# An antibody Fv against a helical face of NblA

The binder covered a mostly helical surface of NblA, the phycobilisome degradation protein from Oscillatoriales, where leucines and valines lay among charged side chains. Structures and outcomes alike were computed rather than measured, with each effect inferred by comparing modelled complexes.

Target sequence: MEIQGDRLSTEQLVERILLSGEVSRIDREQLKLALLNDSITEKELVLIEQVLDRVRKGLLNIVDKNSI

Starting Fv: VH: EVQLLESGGGLVQPGGSLRLSCAASGFTFDDYDMSWVRQAPGKGLEWVSAIIPFLDKAYYADSVKGRFTISRDNSKNTLYLQMNSLRAEDTAVYYCARGRDPYDYELGLWGRGTLVTVSS VL: QSVLTQPPSVSAAPGQKVTISCSGSSSNFGGRDVSWYQQLPGTAPKLLIYDNNKRPSGIPDRFSGSKSGTSATLGITGLQTGDEADYYCGTYLNIRKPYVFGGGTKLTVL

Predicted complex (target, then binder):
Amino acid sequence: MEIQGDRLSTEQLVERILLSGEVSRIDREQLKLALLNDSITEKELVLIEQVLDRVRKGLLNIVDKNSI
Amino acid sequence: EVQLLESGGGLVQPGGSLRLSCAASGFTFDDYDMSWVRQAPGKGLEWVSAIIPFLDKAYYADSVKGRFTISRDNSKNTLYLQMNSLRAEDTAVYYCARGRDPYDYELGLWGRGTLVTVSS
Amino acid sequence: QSVLTQPPSVSAAPGQKVTISCSGSSSNFGGRDVSWYQQLPGTAPKLLIYDNNKRPSGIPDRFSGSKSGTSATLGITGLQTGDEADYYCGTYLNIRKPYVFGGGTKLTVL
């Protein structure tokens, strides 16, 4: 999986996760890379937090647990 | 049945090091947020460090960054805190704490704590 | 200084009701959920309330919580002498700095 530039669309990633109801290992790596970006915005942090909130509430399927 | 048990505390001189361990039993360790929280004598609770399995990432309070390292060994069901360059202000009871549910941030399970005393 | 502010102490008689407040700023507490922890003398903390007003299994309903804006309240009715403890509010800020606690409130049951 390649890492796209610093404009990885956090909004598009989160929207896809929420629509599918699933979060994959690749999705989690992309979220992690977004958090490591020094240019991450508060809007992007809020979007990532929405994913975490739904995971916490059992509203998303986490796939490929412990696979890496 | 579900337990966390800290160990490795003790008396150490300023500038010294200690490694704390937290043995977990009765649950699947891998998917829980794990934290170290400390309490200086007569003082309140202070979060020190956490490891968050959803993103496989460790986080630290500013007061310990660069000196403390949290880690875990899922095969041993054990959380660690390596504490280097210890200072008098690090004197505290150190608690191991687990998220309430997998990937949950609220600290629903606590160990009994282990005392670290940093004194000349 | 604690990010969240609590009164240092409160007191009430057995059988009465008491409330413990927890306040923060718009930036650190506005729009965020509160958790509450009970620490009985000489013991580890215990989660008492999560998600503002939810009780973990085993916590009796005489413990309650609420949050509005930047202010949160723990309520305890039917006070018992066994409720003497330190009570801490806590919140999750963000994934980079997950946990903050208030300074704690000592409850005395007189």

Residues are numbered sequentially along each chain, not by an antibody scheme. At the start, heavy-chain F54 in CDR-H2 lay against target V23, R28, V51, L52, V55 and I62. In CDR-H3, heavy-chain Y103 met target V55 and I62, while heavy-chain D104 and Y105 rested against target R56. CDR-L3 reached target L35, E49 and L52. Each design was compared with its parent, the best design up to that point.

## The CDR-H3 and CDR-H2 contacts

Once heavy-chain Y105→H was introduced, the Fv was predicted to bind neither more nor less tightly. The histidine kept the tyrosine's contact with target R56 and added a hydrogen bond to it. Light-chain Y92 shifted its packing from target E49 to R56. The extra bond brought no evident benefit, and the starting design remained the parent.

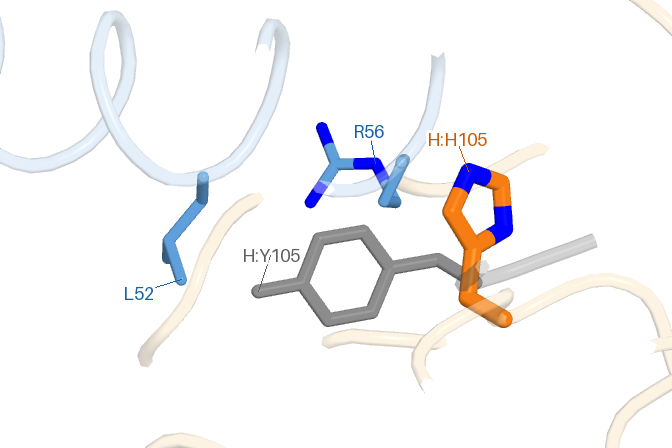
Heavy-chain Y105→H beside target L52 and R56, with the old side chain in gray, the new one in orange and target residues in blue. Dashes in these pictures mark polar contacts in a single prediction; the description keeps to bonds found in a majority of the models.

Heavy-chain L55→V, in CDR-H2, likely favored complex formation. The leucine had only grazed target R28, L31, K32 and L35, whereas the valine settled against K32 and L35. Its neighbors engaged as well: the heavy-chain P53 backbone hydrogen-bonded to target R28, heavy-chain D56 formed a salt bridge with target K32, and heavy-chain K57 leaned on that same lysine. The shorter side chain may have let the loop sit closer to the helix. This design became the parent.

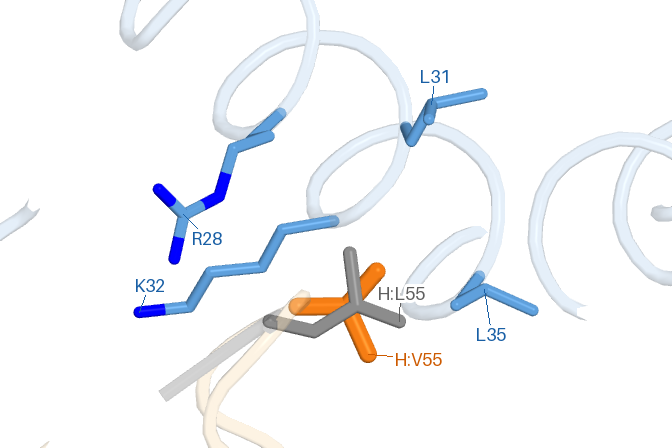
Heavy-chain L55→V with target R28, L31, K32 and L35.

## Heavy-chain 103 and the V55–I62 patch of the target

Were the parent to take on heavy-chain Y103→D, the predicted result would be a large loss of binding. The tyrosine had covered target V55 and I62, and with aspartate the Fv could not be placed reliably. A short, charged side chain is a poor partner for such nonpolar residues, which may explain the loss.

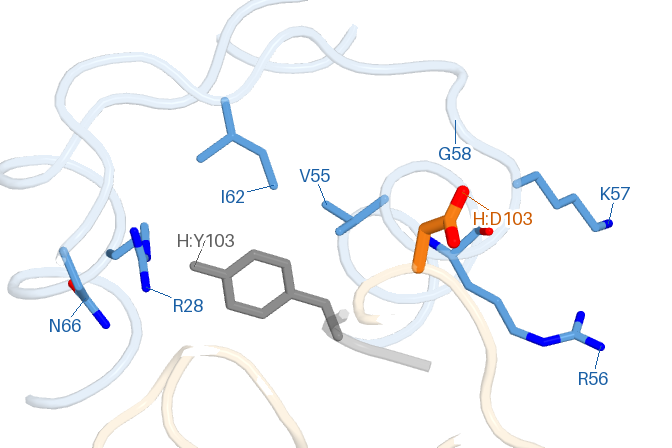
Heavy-chain Y103→D, laid onto the parent's pose, with target R28, V55, R56, K57, G58, I62 and N66.

Predicted binding by the heavy-chain Y103→N variant trailed far behind that of the parent. Again no dependable arrangement of the complex emerged. Asparagine is neutral, so the aspartate's charge was unlikely to be the whole explanation.

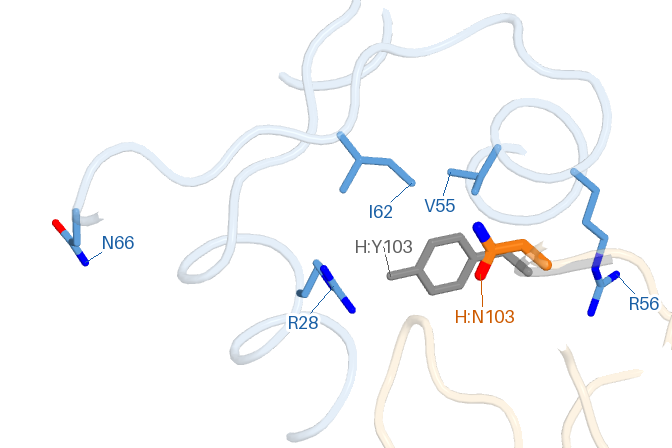
Heavy-chain Y103→N with target R28, V55, R56, I62 and N66.

Once heavy-chain Y103→L was introduced, the Fv became a much weaker binder in the model, and its position was likewise uncertain. Hydrophobicity alone thus seemed insufficient at target V55 and I62. Tyrosine's reach, flat ring or hydroxyl probably mattered, and none of these three swaps was kept.

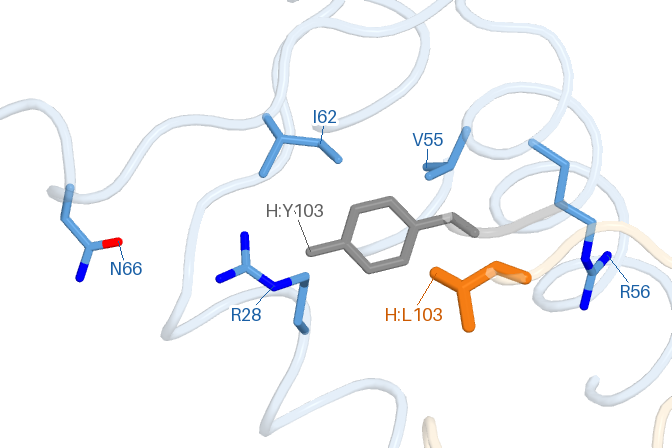
Heavy-chain Y103→L with target R28, V55, R56, I62 and N66.

## Around target R56

Heavy-chain D30→E/D104→S was predicted to favor complex formation. Position 30, in CDR-H1, made no lasting contact with the target as either residue. Heavy-chain D104 had formed a salt bridge with target R56, which the serine only brushed. Heavy-chain E106 also lost its salt bridge to that arginine, and heavy-chain K57 drew away from target K32 and L36.

Light-chain Y92, however, now lay against target R56 and hydrogen-bonded to it, which may have offset those losses. Neither swap was tested alone, so the gain belonged to the pair, and both were carried forward.

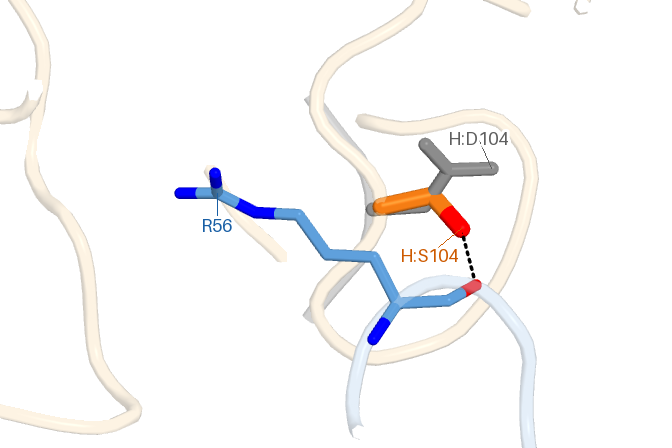
Heavy-chain D104→S beside target R56.

If this new parent took on heavy-chain Y105→A, the expected result would be improved binding. The tyrosine by now made only glancing contact with target R56, while the alanine sat against it. Heavy-chain D33 gained a salt bridge with that arginine, and heavy-chain I52 and F54 reached target L52 and L31, respectively. In exchange, light-chain Y92 let go of target E49, and heavy-chain V55 of target K32.

Since histidine had made no difference here in an earlier parent, removing the ring altogether may have been what gave the arginine room. The alanine was retained.

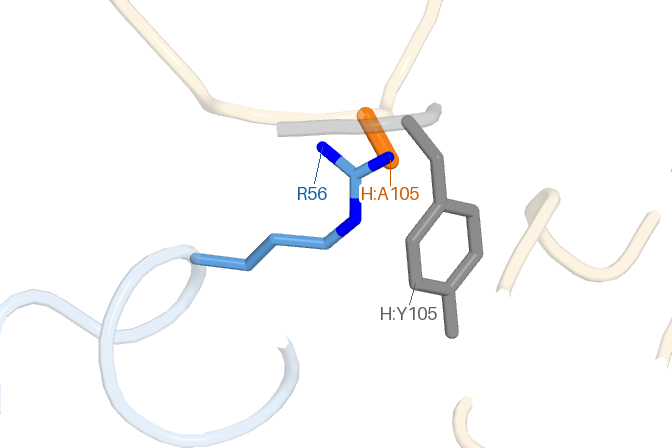
Heavy-chain Y105→A beside target R56.

## CDR-H2 and CDR-L3 along the helices

Modelled binding by the heavy-chain P53→I variant fell short of the parent's. The backbone hydrogen bond from this position to target R28 survived, and neighboring residues made new contacts with target K32 and L36. However, heavy-chain D33 lost its salt bridge to target R56, and heavy-chain I52 left target L52. Proline restricts the backbone and may have held CDR-H2 in a useful shape, so its role was possibly indirect. It stayed in the parent.

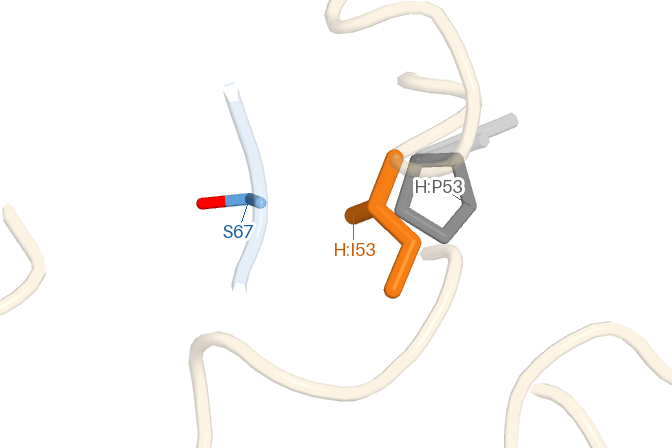
Heavy-chain P53→I with target S67.

Once light-chain I95→V/R96→W was introduced in CDR-L3, the Fv was predicted to be a far weaker binder. The isoleucine had nestled among target L35, L45, I48, E49 and L52, but the smaller valine just skimmed E49 and L52. The tryptophan met target L35 and L45 while giving up the arginine's salt bridges to target E42 and E49. Hydrogen bonds from light-chain L93 and N94 to target R56 and D53, respectively, also disappeared. Either swap, or both, could have unseated the loop, and the pair was dropped.

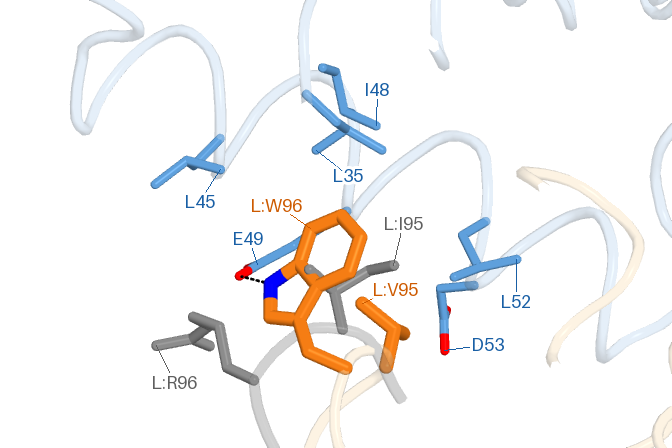
Light-chain I95→V/R96→W, with the old binder laid onto the new pose, beside target L35, L45, I48, E49, L52 and D53.

Heavy-chain D56→S likely disfavored complex formation, and strongly so. The serine still touched target K32 and also met target I68, but it could not replace the aspartate's salt bridge with the lysine. Several contacts elsewhere were lost too, including that of heavy-chain I52 with target L52. The charge pair appeared to help anchor CDR-H2, and the aspartate was kept.

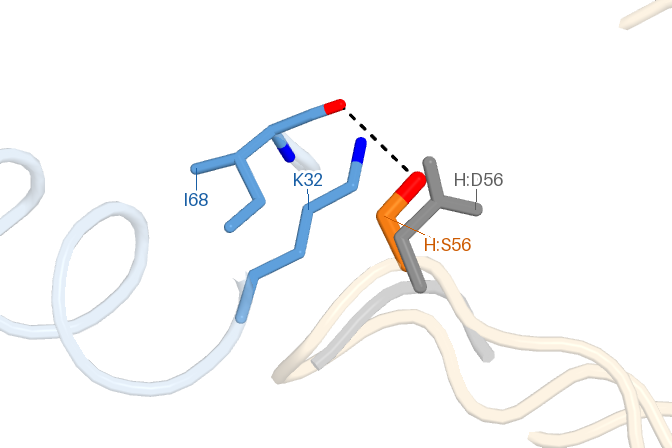
Heavy-chain D56→S with target K32 and I68.

## The heavy-chain aromatics near target R28

Were the Fv to take on heavy-chain Y103→A, a large loss of binding would be expected. In this parent, the tyrosine lay against target R28, V55 and I62, hydrogen-bonded to R28, and made a backbone hydrogen bond with target R56. With alanine, the model gave no trustworthy placement. As with the earlier replacements, the likely cause was the absence of a large aromatic side chain spanning this patch. The parent was unchanged.

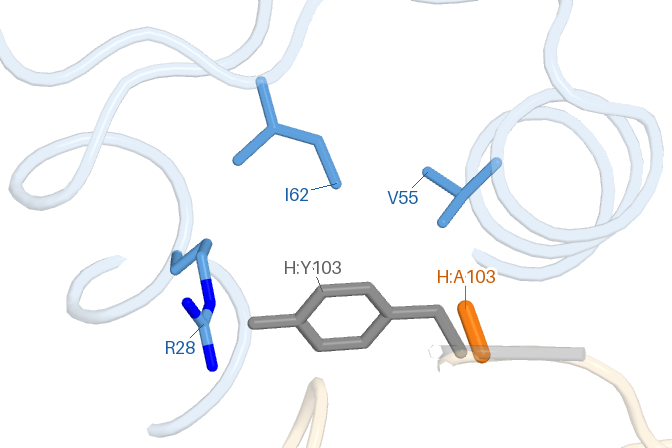
Heavy-chain Y103→A with target R28, V55 and I62.

Predicted binding by the heavy-chain F54→Y/light-chain L93→I variant lagged far behind the parent's, and its orientation on the target was unresolved. The phenylalanine had been surrounded by target V23, R28, L31, V51, L52 and V55, a largely nonpolar site where an added hydroxyl might be hard to accommodate. Light-chain L93 had made a backbone hydrogen bond with target R56, which a β-branched residue might disturb. The two effects could not be separated, and neither swap was adopted.

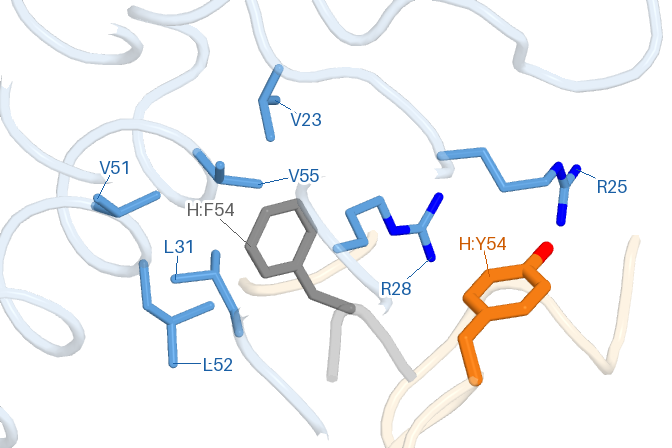
Heavy-chain F54→Y, with the variant laid onto the parent's pose, among target V23, R25, R28, L31, V51, L52 and V55.

## The surface around target L35 and L45

Once light-chain I95→L was introduced, predicted binding was essentially unaltered. The leucine kept the contacts with target L35, I48, E49 and L52, lost the one with L45, and added a backbone hydrogen bond with E49. The site seemed to accept either shape of a similarly sized hydrophobic side chain. The parent kept its isoleucine.

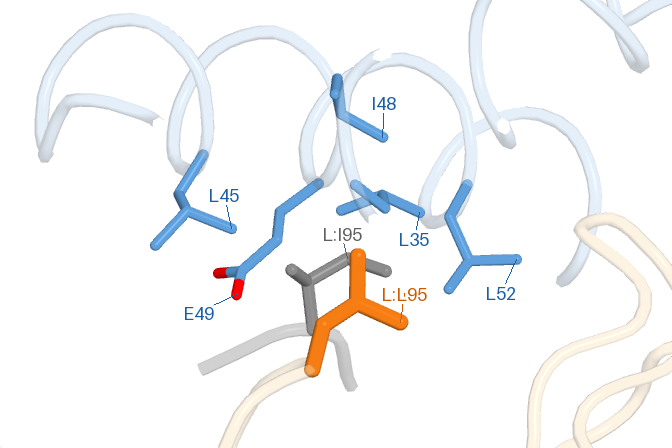
Light-chain I95→L with target L35, L45, I48, E49 and L52.

Light-chain R96→T likely left complex formation unaffected. The threonine gave up the salt bridges to target E42 and E49, but stayed against target L45 and hydrogen-bonded to E49. Those salt bridges therefore looked replaceable, and their loss alone probably did not explain the light-chain I95→V/R96→W result. The arginine remained in the parent.

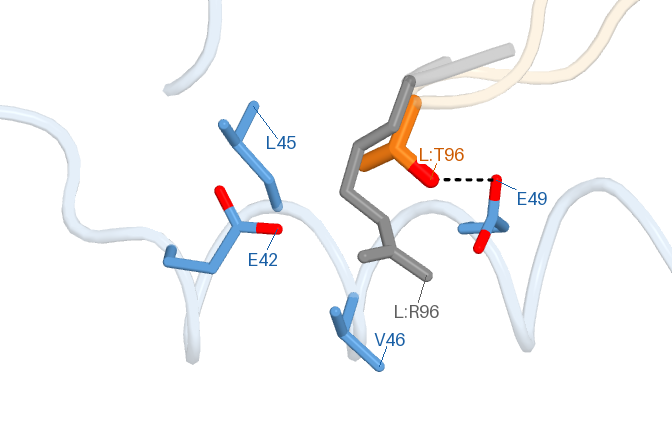
Light-chain R96→T with target E42, L45, V46 and E49.

Were the parent to acquire heavy-chain K57→L, the predicted result would be an improvement in binding. The lysine had touched only target L35, whereas the leucine covered K32, L35 and L36. Heavy-chain V55 regained target K32 and light-chain Y92 its hydrogen bond to target E49, although a few packing contacts lapsed elsewhere. Leucine plausibly suited the two target leucines better, and it removed a positive charge from beside target K32. The swap was carried forward.

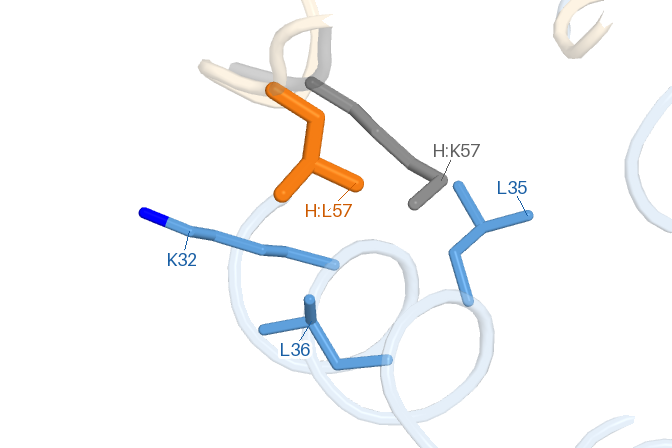
Heavy-chain K57→L with target K32, L35 and L36.

## What the target wants from a binder

The best design overall carried heavy-chain D30→E/L55→V/K57→L/D104→S/Y105→A and the original light chain. Its interface was modelled with confidence, and its predicted binding far surpassed that of the starting Fv.

Final Fv: VH: EVQLLESGGGLVQPGGSLRLSCAASGFTFEDYDMSWVRQAPGKGLEWVSAIIPFVDLAYYADSVKGRFTISRDNSKNTLYLQMNSLRAEDTAVYYCARGRDPYSAELGLWGRGTLVTVSS VL: QSVLTQPPSVSAAPGQKVTISCSGSSSNFGGRDVSWYQQLPGTAPKLLIYDNNKRPSGIPDRFSGSKSGTSATLGITGLQTGDEADYYCGTYLNIRKPYVFGGGTKLTVL

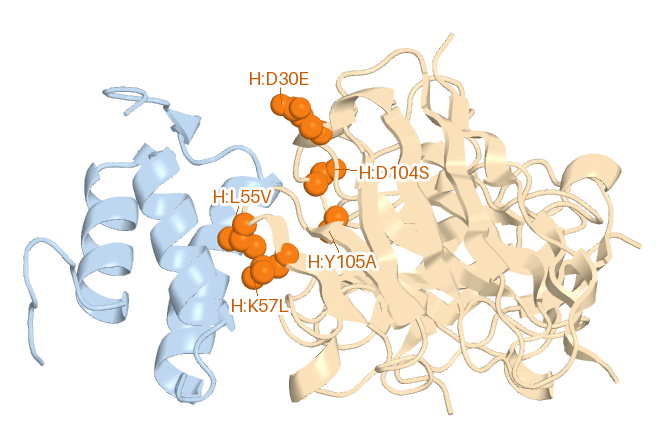
The final complex, with the target in pale blue, the binder in pale orange and side chains that differ from the start as orange spheres.

The predictions favored an aromatic core: heavy-chain Y103 across target V55 and I62, and heavy-chain F54 in the adjoining nonpolar site, although F54 was never varied alone. Along the target's K32–L36 stretch, they favored compact valine at heavy-chain 55, acidic aspartate at 56 and hydrophobic leucine at 57, with proline at 53.

Near target R56, the models preferred alanine at heavy-chain 105 and accepted serine at 104 as part of a paired swap, leaving heavy-chain D33 and light-chain Y92 to engage the arginine. Light-chain 95 accepted isoleucine or leucine against target L35 and L52, and light-chain 96 accepted arginine or threonine.

The predictions argued against smaller, nonaromatic residues at heavy-chain 103, serine in place of heavy-chain D56, and isoleucine in place of heavy-chain P53. They also disfavored the combinations light-chain I95→V/R96→W and heavy-chain F54→Y/light-chain L93→I.